The target is acyloxyacyl hydrolase from Thalassotalea euphylliae.

Target sequence: MKNSKRLALPSTLLAMSVISSVMSPLSIADTFTGQTASIGVSNWGIFDSSTTEAFFVQYDYHTLATLYDVKPTLMFMSDVDGNQYYALGANRYWQVTPNITAGFGFSAGYLKHTEELGDNIEFYSRFIARYHFNAEQAVKFEFGHISNAGFGDINPGSENVALSYEWSF

Starting binder sequence: MKEQFFGFLDVVEALFGDLIKDDPEFLRKFNELLQKTREELEKAPEEEAIKVFRSFMNNFNFLPVEDLLER

Computed backbone of the complex, before any changes:
């Protein structure tokens, strides 16, 4: 027990913390139940031999208690090669600690590819960690995956990490 | 990498399972995908783990659409 290295536990601790938070009747993150806007950067292809960088803006609507407590989301993303993604989806957040929320988001959208014909419908799933500076401002980390998910030619997809600034208004 | 992917699946199970907990048909499909993925990941060599993970994410991205089509 004096060997205090617990490297295999970080994901388990995060999962247990998230489970505890969603069992709460109210979470502190529910105070972000109003509209939010985000601007950020993303790095795509993190598991591939080449990567691309993108910026994105995102808008979350008010939390809809009648629809899984999700916030409807609009998203625009553009990479350095000029490819653009326009999407509609939802984000859902759970309180982990007083200043940290975890989240999951899902979007369906249109990927416009500047270099080739083959614009298509792409689905973007993301897992979110959000650090709240105060009741109105946060930073978000995202880990996500985009693929066409069977609406056309089979693609292996791509994974990203993202960092954004979010403010409530 | 396999250890991290197993941990990731545990997080997905906790978050998405809670999101859809009141929808038993959707929850069943999700749990089946998770179980299949864990079995494949356990068998996979370390260098193949990324392929198992990517397959999971592709199927997970389609899961909401698949669920709607089957209702």
């Amino acid at each position: 027990m004096k060997n205090s290295k617990r490297l295999a536990l970080p994901s388990t601790l995060l999962a247990m913390s998230v489970i505890s938070s969603v069992m709460s009747p109210l979470s502190i993150a529910d105070t972000f139940t109003g509209q939010t806007a985000s601007i950020g950067v993303s790095n795509w292809g993190i598991f591939d031999s080449s990567t691309t960088e993108a910026f994105f803006v995102q808008y979350d609507y008010h939390t809809l208690a009648t629809l899984y407590d999700v916030k409807p989301t609009l998203m625009f993303m553009s990479d350095v090669d000029g490819n653009q993604y326009y999407a509609l989806g939802a984000n859902r957040y759970w309180q982990v600690t007083p200043n940290i929320t975890a989240g999951f988001g899902f979007s369906a959208g249109y990927l416009k590819h500047t270099e080739e014909l083959g614009d298509n419908i792409e689905f973007y799933s993301r897992f979110i960690a959000r650090y709240h500076f105060n009741a109105e401002q946060a930073v978000k980390f995202e880990f996500g995956h985009i693929s066409n998910a069977g609406f056309g030619d089979i693609n292996p997809g791509s994974e990203n990490v993202a960092l954004s600034y979010e403010w409530s208004f | 990498m396999k250890e991290q992917f197993f941990g990731f699946l545990d997080v997905v199970e906790a978050l998405f399972g809670d999101l859809i907990k009141d929808d038993p048909e959707f929850l069943r499909k999700f749990n089946e995908l998770l179980q299949k993925t864990r079995e494949e990941l356990e068998k996979a060599p370390e260098e193949e783990a990324i392929k198992v993970f990517r397959s999971f994410m592709n199927n997970f991205n389609f899961l909401p659409v698949e669920d709607l089509l089957e209702r």

All structures and outcomes here are computed predictions, and none comes from a binding measurement.

## Trial 1

Problem: How does changing binder Asp18 to Glu look for predicted binding?

Solution: Unremarkable, with predicted binding about unchanged. The substitution lengthens an acidic side chain in helix 1, but neither version has a reliable placement on the target. The starting design remains the incumbent, the best so far.

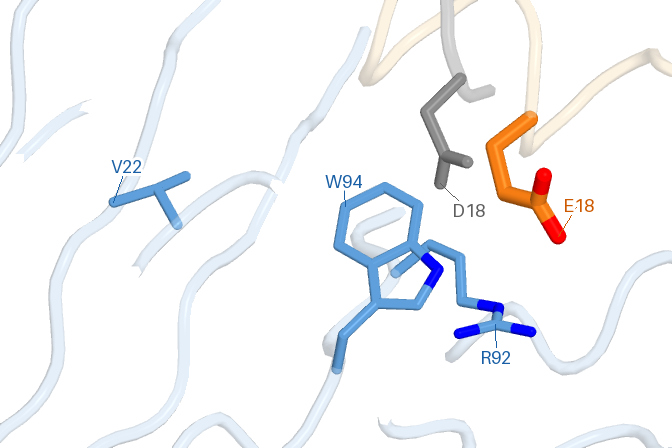
Asp18 to Glu, with the old side chain gray, the new one orange, and target Val22, Arg92 and Trp94 blue. These views use one predicted model apiece and draw its polar contacts as dashes; the text goes by what most predictions agree on, which may be fewer bonds.

## Trial 2

Problem: Could Phe53 to Gly cost the binder some of its grip?

Solution: No, the modelled grip stays much as before. Helix 3 loses an aromatic ring, but with docking still uncertain, this says little about the ring's value. The incumbent stays.

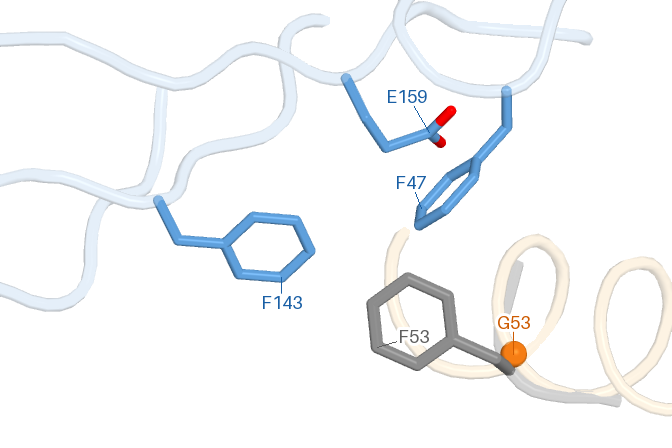
Phe53 to Gly, with target Phe47, Phe143 and Glu159.

## Trial 3

Problem: What is the expected affinity change for the Phe53 to Ala variant?

Solution: A predicted decrease, so the incumbent stands. Neither design docks convincingly, and no contacts explain why alanine fares worse than glycine.

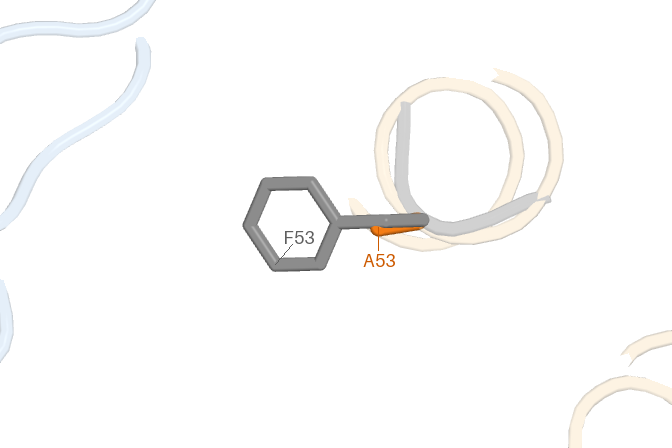
Phe53 to Ala, with the old binder laid onto the new pose and no target residue near enough to draw.

## Trial 4

Problem: How do Glu3 to Ala, Gly7 to Ser and Phe60 to Gln look together?

Solution: Poor; predicted binding deteriorates. The first two lie in helix 1 and the third in helix 3. Placement remains uncertain, and no one substitution can be blamed. All are dropped.

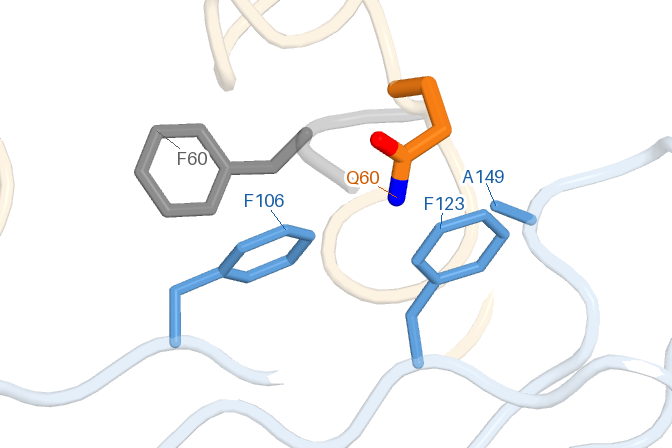
Phe60 to Gln near target Phe106, Phe123 and Ala149, with the old binder laid onto the new pose.

## Trial 5

Problem: Could Phe62 to Tyr weaken the binder's hold?

Solution: No, the predicted hold tightens greatly, and this becomes the incumbent. The binder now has a well-defined position, with Tyr62 of helix 3 against target Ala149. The added hydroxyl may suit a partly exposed site, but it shows no hydrogen bond to the target, and this contact hardly explains so large a gain.

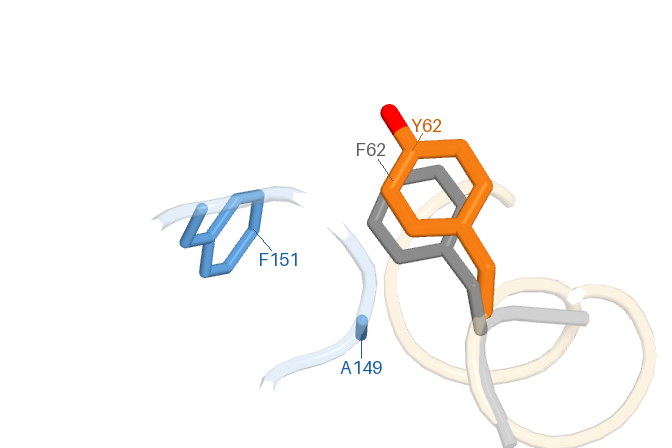
Phe62 to Tyr, with target Ala149 and Phe151.

## Trial 6

Problem: What affinity change is expected from Phe60 to Arg?

Solution: A large predicted decrease. In the incumbent, Phe60 lies against Phe104 and Phe127 on the target's strands; with arginine, reliable docking is lost. This oily patch probably accommodates a charge poorly. Phe60 stays.

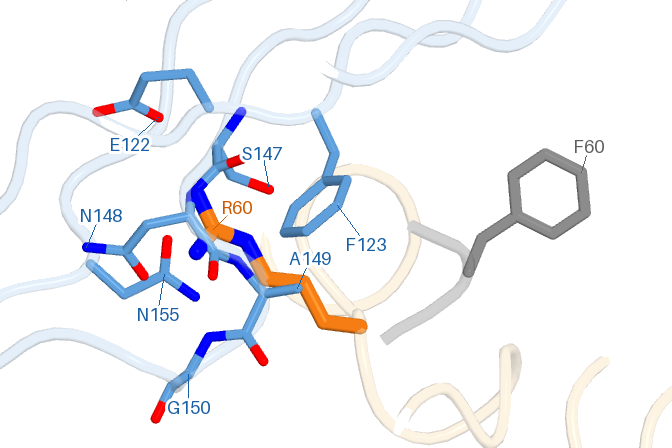
Phe60 to Arg, laid onto the earlier pose, with target residues including Glu122, Phe123 and Ser147.

## Trial 7

Problem: How does the combination of Phe5 to Tyr, Phe16 to Tyr and Asn61 to Val look?

Solution: Very poor; predicted binding deteriorates sharply, and the incumbent stays. In helix 1, Phe5 touches target Leu9 and Phe47, and Phe16 meets target Phe104. In helix 3, Asn61 hydrogen-bonds to target Ser125 and Ser147 and the backbone of Phe123 and His145. The variant has no dependable placement. Valine's side chain cannot make those bonds, though the new hydroxyls in oily surroundings may also matter.

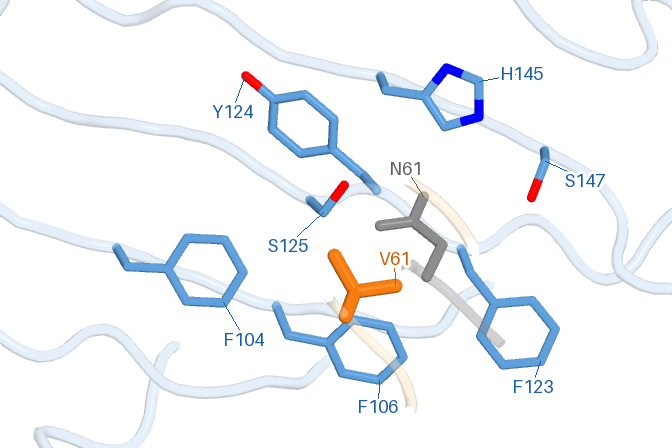
Asn61 to Val, with target residues including Phe123, Ser125, His145 and Ser147.

## Trial 8

Problem: Could Val11 to His, Phe53 to Met and Met57 to Phe cost the binder some grip?

Solution: Yes, the modelled grip loosens greatly, so none is kept. Val11 in helix 1 rests on target Met16. In helix 3, Phe53 meets target Phe47 and Phe143, and Met57 meets target His145. Reshaping all three may spoil a close fit, as docking becomes uncertain, but their effects cannot be separated.

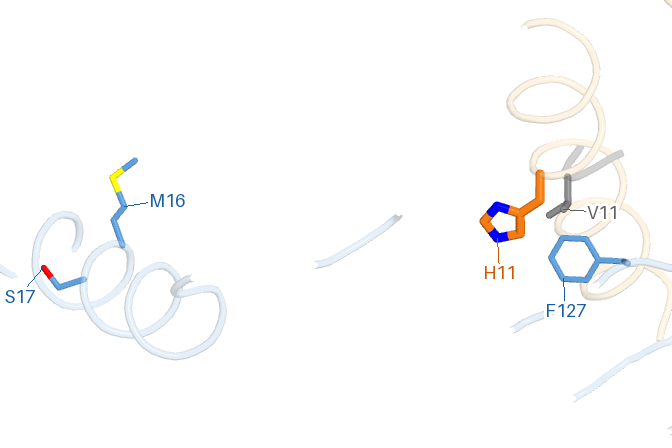
Val11 to His, with target Met16, Ser17 and Phe127.

## Trial 9

Problem: What is the expected affinity change for Phe5 to His?

Solution: A large predicted decrease. Phe5 sits against target Leu9 and Phe47, whereas the histidine variant finds no settled position. A smaller, more polar ring seems a poor partner for these hydrophobic neighbors. Phe5 is retained.

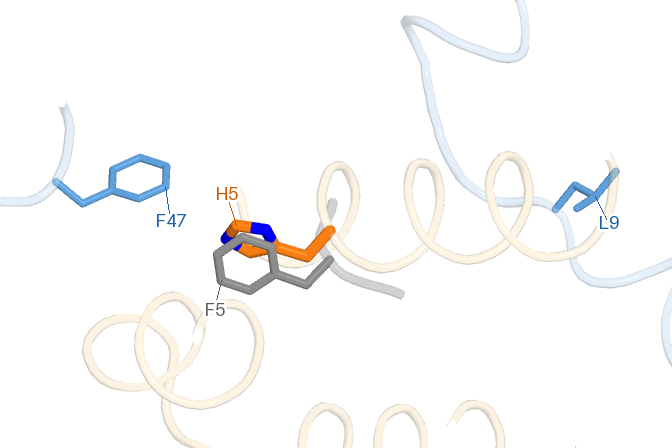
Phe5 to His, with target Leu9 and Phe47.

## Trial 10

Problem: How does Leu15 to Ser look for binding?

Solution: Poor; predicted binding deteriorates, and the incumbent holds. Leu15 in helix 1 touches target Trp94 and Ala102, while serine keeps only Trp94. The binder shifts, losing the contacts of Phe8 with target Leu13 and Val11 with target Met16, plus Asp18's hydrogen bond to target Trp94. Leucine's shape may help seat the whole helix.

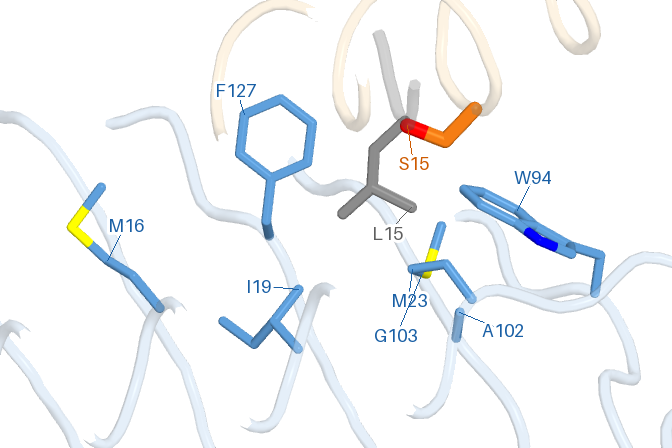
Leu15 to Ser, with target residues including Trp94, Ala102 and Gly103.

## Trial 11

Problem: Could Leu15 to Ile loosen the binder's grip?

Solution: Yes, the predicted grip loosens greatly. Leucine's fit against target Trp94 and Ala102 gives way to uncertain docking. Isoleucine is similarly oily but branches nearer the backbone. Since it fares worse than serine, misplaced bulk may cost more here than missing bulk. Leu15 stays.

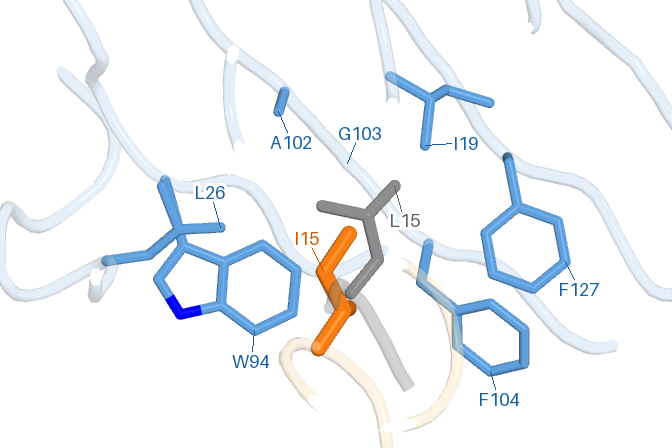
Leu15 to Ile, with target residues including Trp94, Ala102 and Phe104.

## Trial 12

Problem: What affinity change is expected for Ile50 to Val?

Solution: A predicted increase, making this the incumbent. Both side chains reach from helix 3 to target Phe47. Leu15 gains contact with target Met23, while Arg54 and Asn61 lose hydrogen bonds to the backbone of target Gly157 and His145, respectively. The smaller residue may let the binder settle differently, but these mixed changes do not clearly explain the gain.

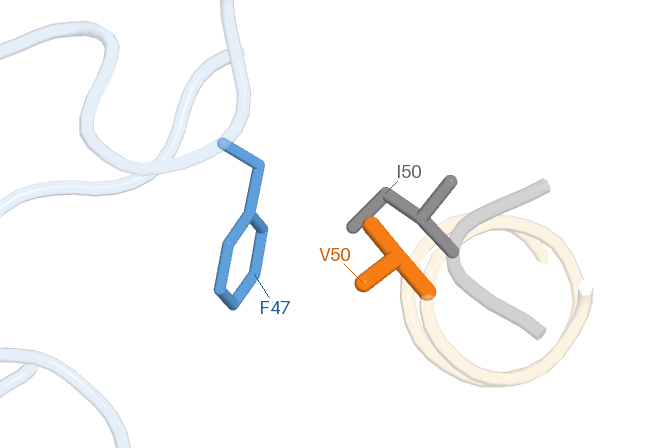
Ile50 to Val, with target Phe47.

## Trial 13

Problem: How do Leu15 to Met, Asp18 to Tyr and Phe53 to Ile look together?

Solution: Very poor; predicted binding falls steeply, and all are discarded. In the incumbent, Leu15 touches target Met23 and Trp94, Asp18 rests against and hydrogen-bonds to that tryptophan, and Phe53 meets target Phe47 and Phe143. The variant cannot be placed reliably. Leu15's earlier sensitivity makes it a suspect, but any of the three could be responsible.

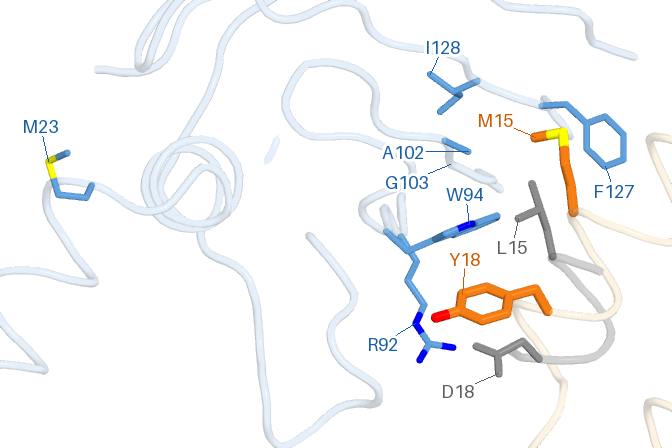
Leu15 to Met and Asp18 to Tyr, with target residues including Met23, Arg92 and Trp94.

## Trial 14

Problem: Could Leu19 to Ala cost the binder some of its hold?

Solution: Yes, the modelled hold weakens greatly. Leu19 in helix 1 lies against target Arg92, Trp94 and Phe104. Alanine's lone methyl probably cannot cover that surface, and the binder loses its defined position. Leu19 is kept.

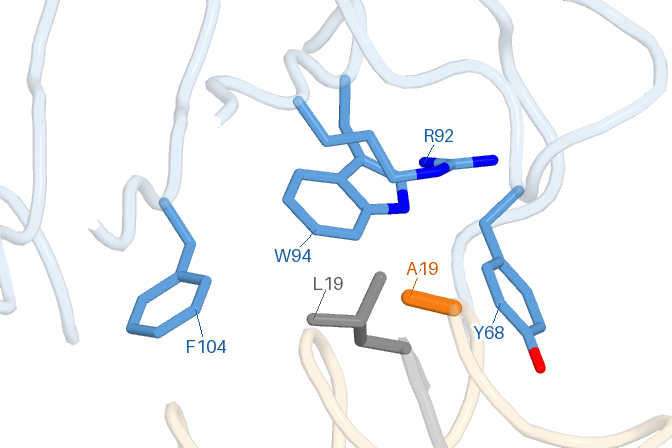
Leu19 to Ala, with target Tyr68, Arg92, Trp94 and Phe104.

## Trial 15

Problem: What is the expected affinity change for Arg54 to Tyr?

Solution: A large predicted decrease, leaving the incumbent in place. Arg54 in helix 3 forms salt bridges with target Asp48 and Glu159. Neutral tyrosine cannot replace that charge pairing, which may be why docking becomes uncertain.

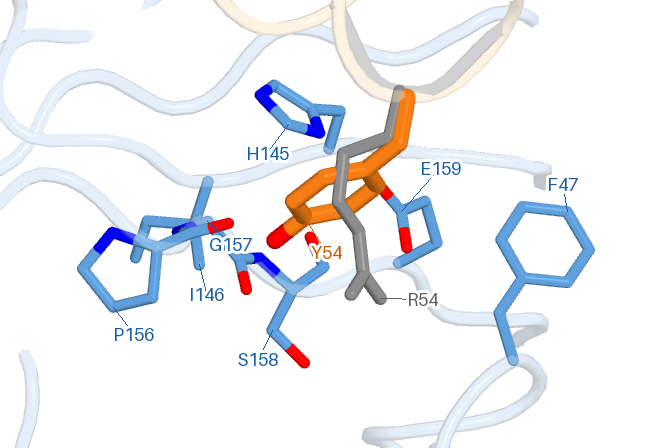
Arg54 to Tyr, laid onto the earlier pose, with target residues including Phe47, Gly157 and Glu159.

## Trial 16

Problem: How does Arg54 to Val look for binding?

Solution: Very poor; predicted binding deteriorates sharply. The salt bridges to target Asp48 and Glu159 are again forfeited, along with reliable placement. A small neutral residue and a large one both fail, suggesting that charge matters more than bulk. Arg54 remains.

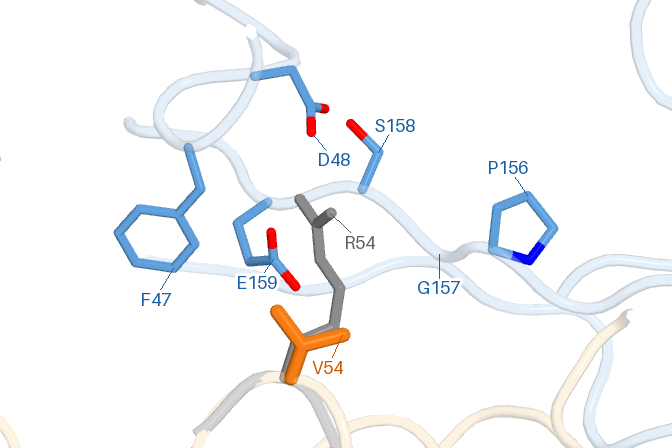
Arg54 to Val, laid onto the earlier pose, with target residues including Asp48 and Glu159.

## Trial 17

Problem: Could Phe8 to Trp, Val11 to Ser and Arg54 to Leu weaken the grip?

Solution: Yes, the predicted grip loosens greatly, and the incumbent stands. Phe8 in helix 1 nestles among target Leu13, Met16, Phe127 and Phe143, and Val11 touches target Met16 and Ser20. The variant has no settled position. Losing Arg54's salt bridges could suffice, so the other substitutions cannot be judged individually.

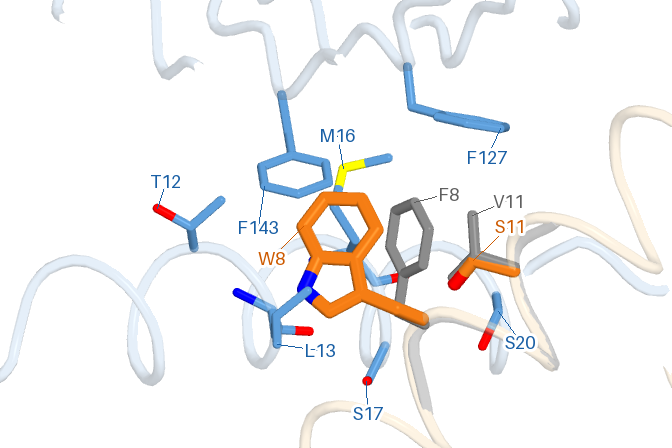
Phe8 to Trp and Val11 to Ser, laid onto the earlier pose, with target residues including Leu13, Met16 and Phe127.

## Trial 18

Problem: What affinity change is expected from Phe60 to Met, Pro64 to Ile and Leu69 to Met, all in helix 3?

Solution: A large predicted increase, and all three enter the incumbent. Phe60 touches target Phe104, Ser125 and Phe127, whereas Met60 keeps only Phe104. Ile64 retains proline's contact with target Phe106 and adds Phe104. Neither residue at position 69 touches the target consistently.

Elsewhere, Asn58 gains a backbone hydrogen bond to target His145, while Leu15 leaves target Met23 and Val65 leaves target Phe151. Removing proline may regularize the helix, and methionine keeps position 60 hydrophobic, but no substitution earns the credit alone.

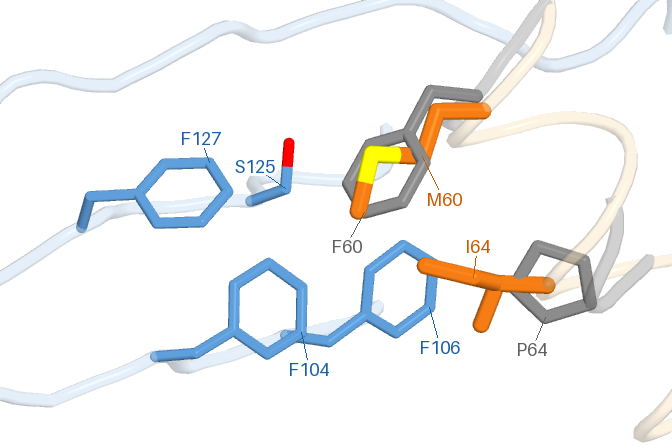
Phe60 to Met and Pro64 to Ile, with target Phe104, Phe106, Ser125 and Phe127.

## Trial 19

Problem: How do Gln4 to Glu, Phe8 to Ile and Val12 to Ala, all in helix 1, look for binding?

Solution: Promising; predicted binding improves, and this becomes the incumbent. Glu4 touches target Leu13, where glutamine had no lasting contact. Ile8 keeps phenylalanine's contacts with target Phe127 and Phe143 and adds Met16. Ala12, like valine, meets target Phe127.

Binder Met1, Leu15 and Arg54 gain contacts with target Phe47, Gly103 and Gly157, respectively, while Leu19 loses target Phe104. Smaller side chains may let the helix sit closer, though the substitutions' separate effects are unknown.

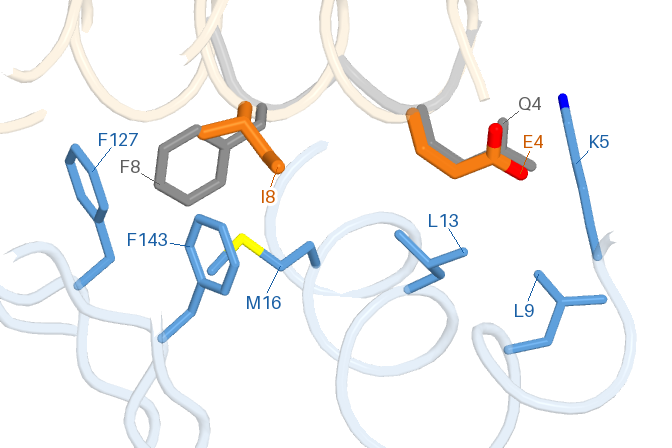
Phe8 to Ile and Gln4 to Glu, with target residues including Leu13, Met16 and Phe127, and the old binder laid onto the new pose.

## What the target wants

The last incumbent is the best design overall, with a confidently modelled interface and far better predicted binding than the start.

Final sequence: MKEEFFGILDVAEALFGDLIKDDPEFLRKFNELLQKTREELEKAPEEEAVKVFRSFMNNMNYLIVEDLMER

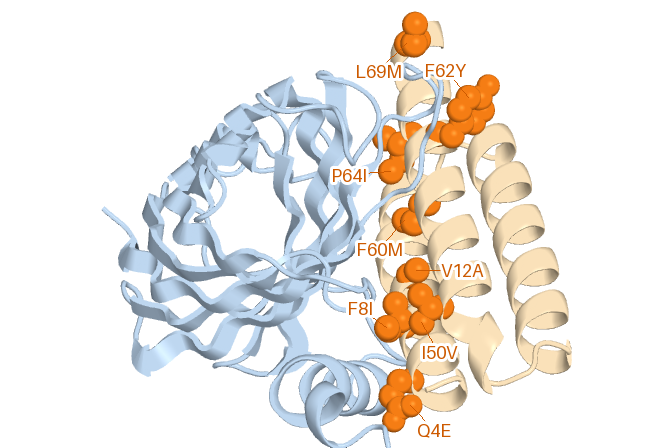
The final complex, with the target pale blue, the binder pale orange, and side chains that differ from the start as orange spheres.

The predictions favor hydrophobic side chains fitted to a largely aromatic target surface. In binder helix 1, that means Phe5 against target Phe47, Leu15 and Leu19 around target Trp94, and Phe16 against target Phe104. Compact Ile8, Val11 and Ala12 gather at target Phe127. In helix 3, Val50 and Phe53 meet target Phe47 and Phe143, while Met60 and Ile64 cover target Phe104. The substitutions at 8, 12, 60 and 64 are supported only in combination.

Polar contacts complete the modelled interface: a positive charge at binder position 54 for target Asp48 and Glu159, Asn58 bonding to target His145, and Asn61 to target Ser125 and Ser147. Tyr62 is favored for first bringing a defined pose, although it shows no steady target contact in the final design.

The predictions argue against neutralizing binder Arg54, putting arginine at 60 or histidine at 5, trimming Leu19 to alanine, or reshaping Leu15, even to isoleucine.